This site on S-adenosylmethionine decarboxylase poses a mixed chemical problem: nonpolar side chains lie on helical surfaces among lysines and acidic residues. Covering a nonpolar surface is generally favorable, but taking water away from the charges beside it has a cost.

The target sequence is: MPYGKELILDIHKCDTTTFNRKSLKKYFVKICKLIDMERAKLCWWDDHGVPEDEKQTFAHTKGTTAVQFILTSNITIHTLDILKNVYINIFSCKEFDEIAAEKFTKEWFKGEVVNSLTINRI

The starting design, a 71-residue minibinder, is: SEAFNQHALDIIRDLITELDERGASLKQAQRIHAFFMEEKADNPTVSAVVQRELGELVERARARERAAGLN

All structures and effects on binding here are computed rather than measured, resting on a structure prediction model's assessment of the interface. Each round alters the best design so far and is compared with it. Substitutions always refer to the binder, whose first two helices face the target.

## Round 1

What does F36Y, in the second helix, do?

It is predicted to be strongly advantageous and is carried forward. The phenylalanine rests against the target's F104, whereas the tyrosine only grazes the target's F104 and E107. A hydroxyl may suit this border between nonpolar and charged surface, but such light contacts do not explain so large a gain.

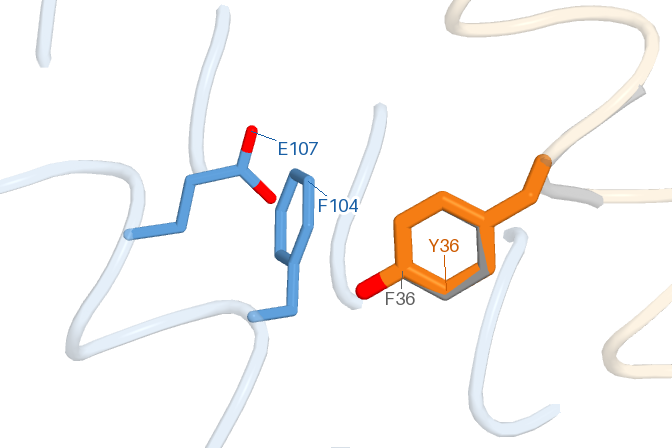
F36Y beside target F104 and E107, with the old side chain gray, the new one orange and target residues blue. The close-ups each come from a single predicted structure, whose polar contacts are dashed; some don't hold up in repeat predictions, and the text doesn't count them.

## Round 2

How does E18W, in the first helix, fare?

The prediction is that it is severely damaging. Tryptophan keeps the contact with target I99 but cannot form glutamate's salt bridge to target K103, and binder R22 loses its contact with I99. Binder D14 pairs with K103 instead, apparently without making up the difference.

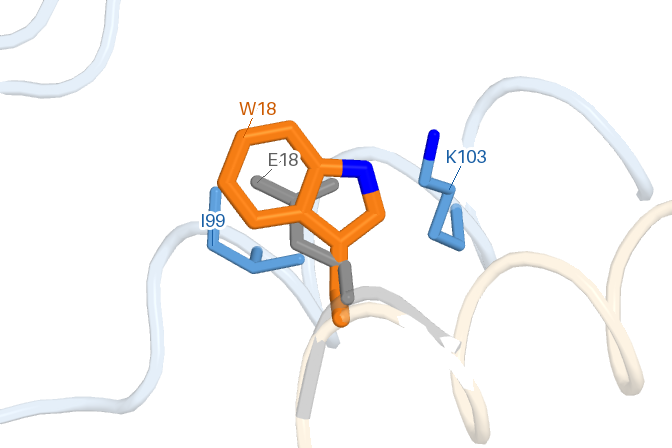
E18W with target I99 and K103.

## Round 3

What follows from I32W+E39W in the second helix?

This pair is predicted to be highly damaging. Beforehand, binder I32 sits against target A100, while binder E39 touches target F104 and pairs with target K30. The variant cannot be placed reliably. Crowding and a lost charge pair are both plausible causes, and their effects cannot be separated.

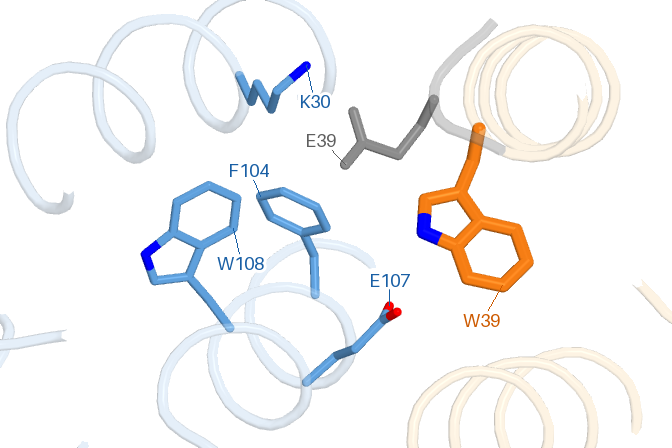
E39W overlaid on the earlier design's pose, with target K30, F104, E107 and W108.

## Round 4

What is the effect of Y36A?

Severe damage to binding is predicted. The tyrosine only brushes target F104 and E107, yet with alanine no dependable binding arrangement emerges. The ring may support the interface, or the binder's own fold, in a way its target contacts do not reveal.

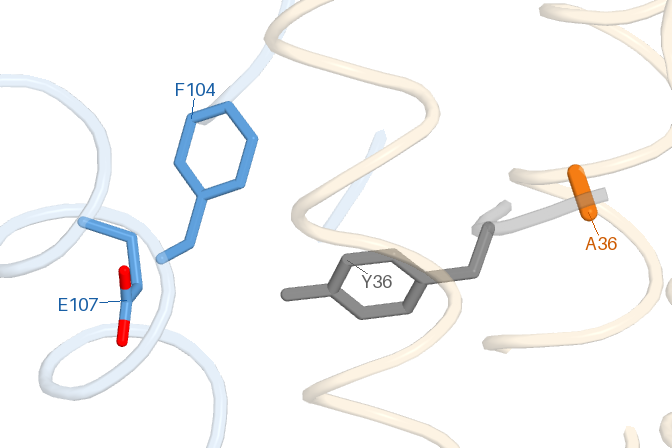
Y36A with target F104 and E107.

## Round 5

How does L19F+R22L, in the first helix, compare?

It is predicted to be tolerated, with essentially no change, and is not kept. Phenylalanine at 19 presses against target D97 and I99, which leucine only skims. Meanwhile, position 22 loosens its hold on I99, and binder I32 loses contact with target A100. The gains and losses may cancel.

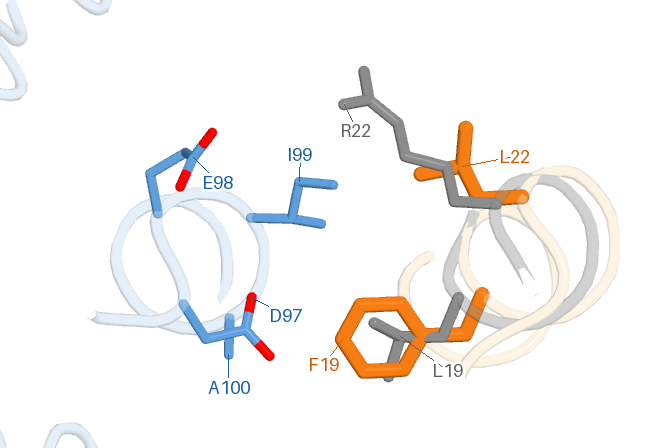
L19F+R22L with target D97, E98, I99 and A100.

## Round 6

What happens with L15I+E38Q, one substitution in each helix?

The combination is predicted to be very damaging. Binder L15 nestles among target I99, A100 and K103, and binder E38 pairs with target K33; the variant has no trustworthy placement. Isoleucine branches closer to the backbone and glutamine lacks a charge, so either modest-looking change could be responsible.

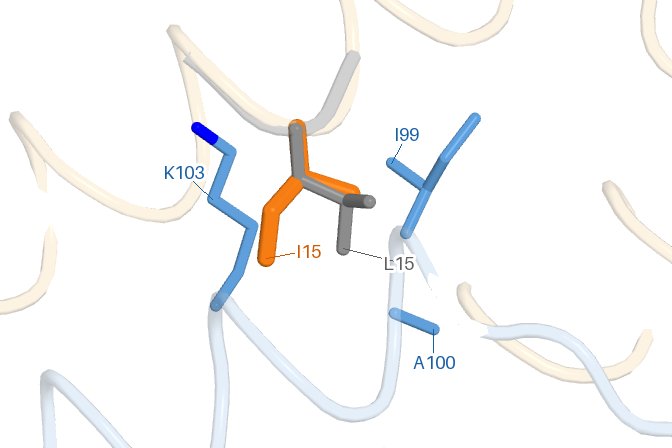
L15I overlaid on the earlier design's pose, with target I99, A100 and K103.

## Round 7

What does R22K do?

Lysine is predicted to be advantageous and joins the best design so far. Like arginine, it lies against target I99, and binder L19 now settles onto I99 too. The slimmer side chain may allow closer packing while preserving the positive charge.

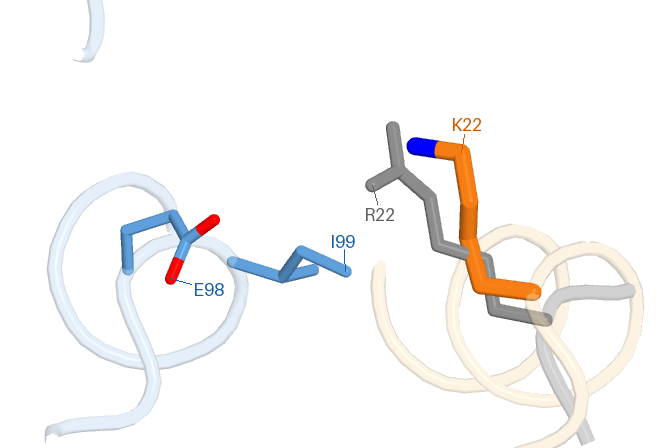
R22K with target E98 and I99.

## Round 8

How does R31H+K40R, in the second helix, fare?

It is predicted to be damaging. Binder R31 lies against target D36 and forms a salt bridge with it, whereas histidine hydrogen-bonds to the backbone of target L34. Arginine at 40 retains lysine's bridge to target E107, making the loss at D36 the likelier cause, though neither substitution is tested alone.

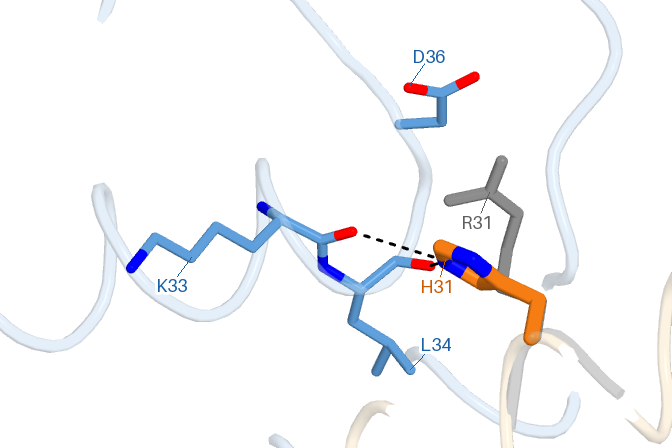
R31H with target K33, L34 and D36.

## Round 9

What comes of F4E+K40N?

A damaging effect is predicted. Position 4, early in the first helix, makes only glancing contact with target K110 as either residue. Asparagine at 40 gives up the salt bridge to target E107 and finds no lasting partner, which suggests that the missing positive charge matters.

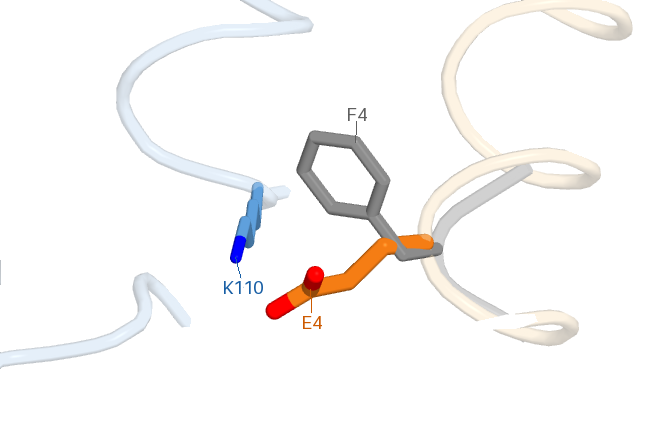
F4E with target K110.

## Round 10

What about H7F+A24V, in the first helix and a loop, respectively?

The pair is predicted to be advantageous, and both are kept. Phenylalanine stays against target K110 but gives up histidine's contact with target E107, including a backbone hydrogen bond. Valine just reaches target D97, where alanine has no steady contact.

Elsewhere, binder K22 gains a salt bridge to D97, binder Q28 loses its hydrogen bond and packing there, and binder F35 gains contact with target K30. The benefit could arise from either substitution or from these wider shifts.

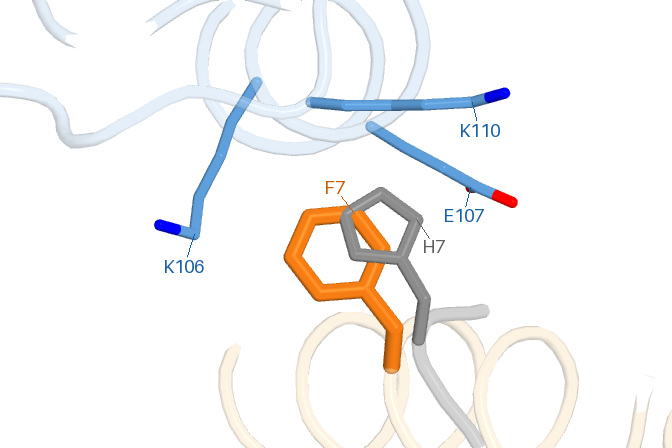
H7F with target K106, E107 and K110.

## Round 11

Where does F7H+E18M leave the design?

These substitutions are predicted to be damaging. Either ring at 7 lies against target K110. Methionine preserves the contact with target I99 but drops the bridge to target K103, which again pairs with binder D14. The resemblance to E18W points toward the lost glutamate, although histidine may contribute.

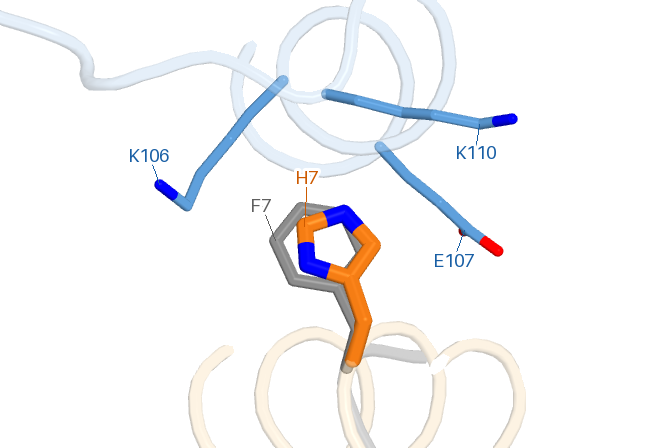
F7H with target K106, E107 and K110.

## Round 12

What is the result of E18L+Q28T?

It is predicted to be strongly damaging. Beforehand, binder E18 touches target I99 and bridges to target K103, while binder Q28, in the second helix, scarcely reaches target D97. The variant's position is uncertain. Removing the acid at 18 is a plausible cause, consistent with the earlier replacements there.

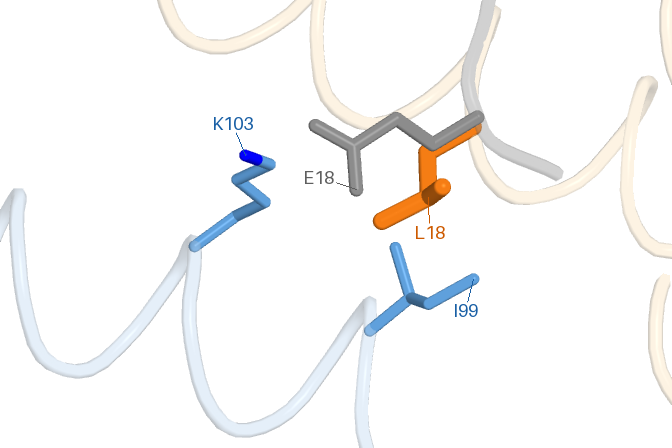
E18L overlaid on the earlier design's pose, with target I99 and K103.

## Round 13

How does F7V+K22E compare?

This variant's changes are predicted to be damaging. Valine loses the ring's steady contact with target K110. Glutamate at 22 still lies against target I99, but lysine's bridge to target D97 is gone. Shorter reach and repulsion between acids could both contribute.

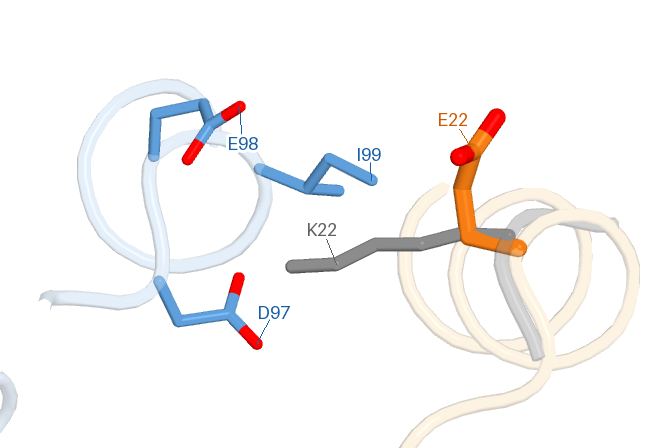
K22E with target D97, E98 and I99.

## Round 14

What happens with K22N+K40Y?

The predicted effect is severely damaging. Binder K22 and K40 pair with target D97 and E107, respectively, and the variant finds no reliable placement. Neither neutral replacement can form a salt bridge, which may explain the result, though the share of each is unknown.

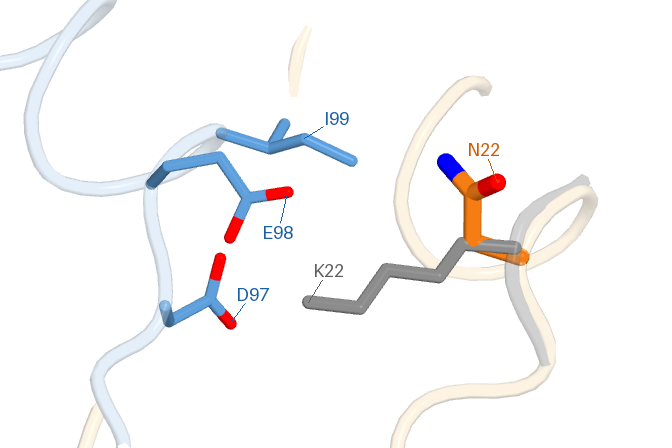
K22N with target D97, E98 and I99.

## Round 15

What does F4E+Q28T do?

Together they are predicted to be advantageous, and both are carried forward. Position 4 still only grazes target K110, while threonine sits more closely against target D97 than glutamate's neutral relative, glutamine, does. That fit may help, as may an acid near K110. Both substitutions appear earlier in damaging pairs, which casts suspicion on their partners there, K40N and E18L.

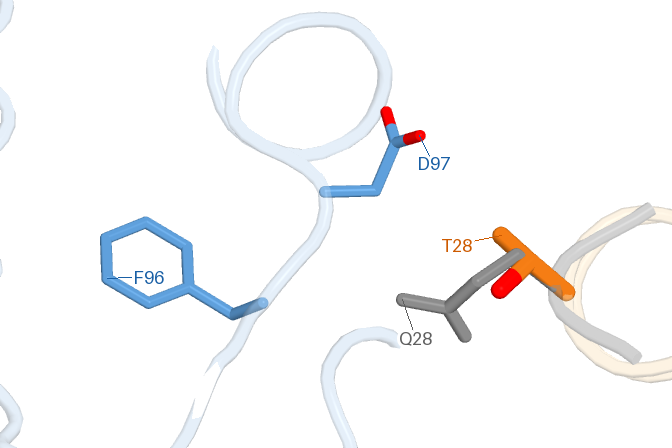
Q28T with target F96 and D97.

## Round 16

How does E38Q+E39Q fare?

It is predicted to be highly damaging. The binder's glutamates pair with target K33 and K30, respectively, and without them the complex cannot be modelled with confidence. Glutamine is nearly the same size as glutamate, so charge is probably what matters at one or both positions.

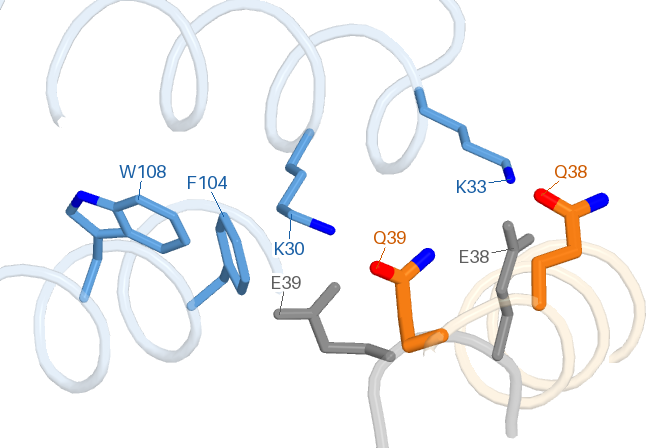
E38Q+E39Q overlaid on the earlier design's pose, with target K30, K33, F104 and W108.

## Round 17

What follows from E18D+F35V?

A strongly damaging outcome is predicted. Aspartate preserves the contact with target I99 and the bridge to target K103. Valine, in the second helix, keeps target K33 and L34 but loses phenylalanine's reach to target K30 and F104. The missing ring is the likelier cause, although the shorter acid is not tested alone.

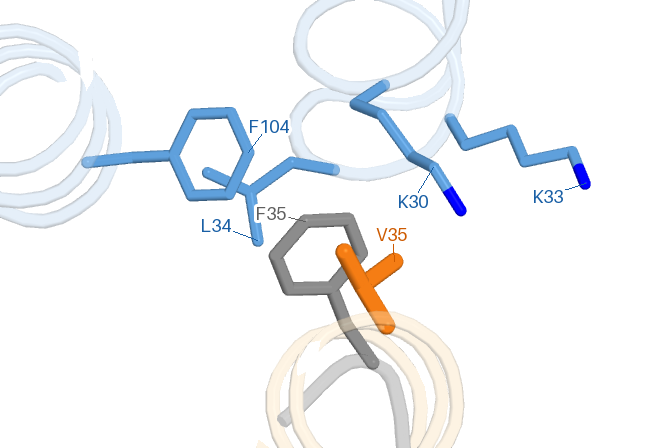
F35V with target K30, K33, L34 and F104.

## Round 18

What does K22E do on its own?

It is predicted to be severely damaging. Lysine lies against target I99 and pairs with target D97, whereas the glutamate variant has no dependable placement. Repulsion from D97 is a reasonable inference. The contacts do not explain why the penalty exceeds that in round 13, where other binder positions differ.

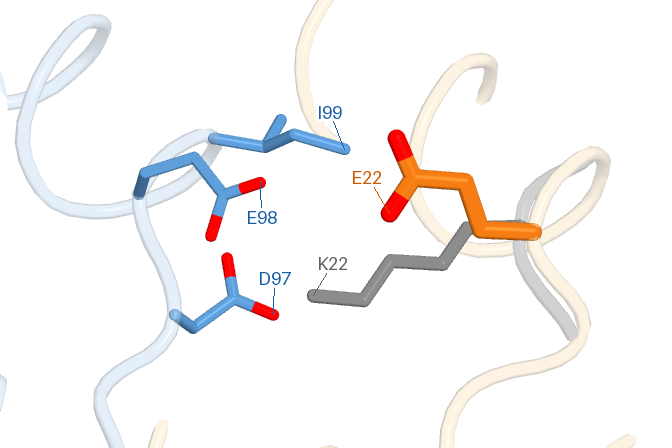
K22E overlaid on the earlier design's pose, with target D97, E98 and I99.

## What the target favors

The best design overall carries F4E+H7F+R22K+A24V+Q28T+F36Y. It is predicted to be far better than the start, and its interface is modelled with confidence.

Its sequence is: SEAENQFALDIIRDLITELDEKGVSLKTAQRIHAFYMEEKADNPTVSAVVQRELGELVERARARERAAGLN

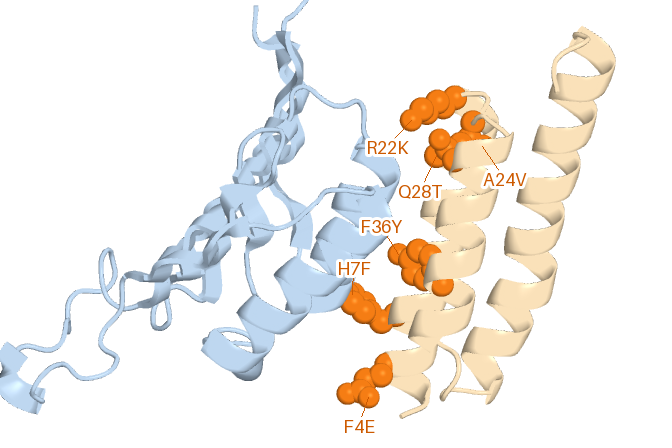
The final complex, with the target pale blue, the binder pale orange and side chains that differ from the start as orange spheres.

The predictions favor a nonpolar center. Binder L15, L19 and I32 cover the area around target I99 and A100, binder I11 lies along target K103, K106 and E107, and binder F35 reaches target L34 and F104. Tyrosine is the preferred residue of those tried at binder position 36. Binder F7 against target K106 and K110, and binder T28 against target D97, also belong to the favored design, though each arrives with another substitution.

Around that center, the predictions favor complementary charges: binder E18, E38 and E39 for target K103, K33 and K30, and binder K22, R31 and K40 for target D97, D36 and E107, respectively. They argue against neutralizing or reversing these charges and against shrinking the rings at binder positions 35 and 36. More tentatively, they discourage extra bulk at 32 and branching near the backbone at 15.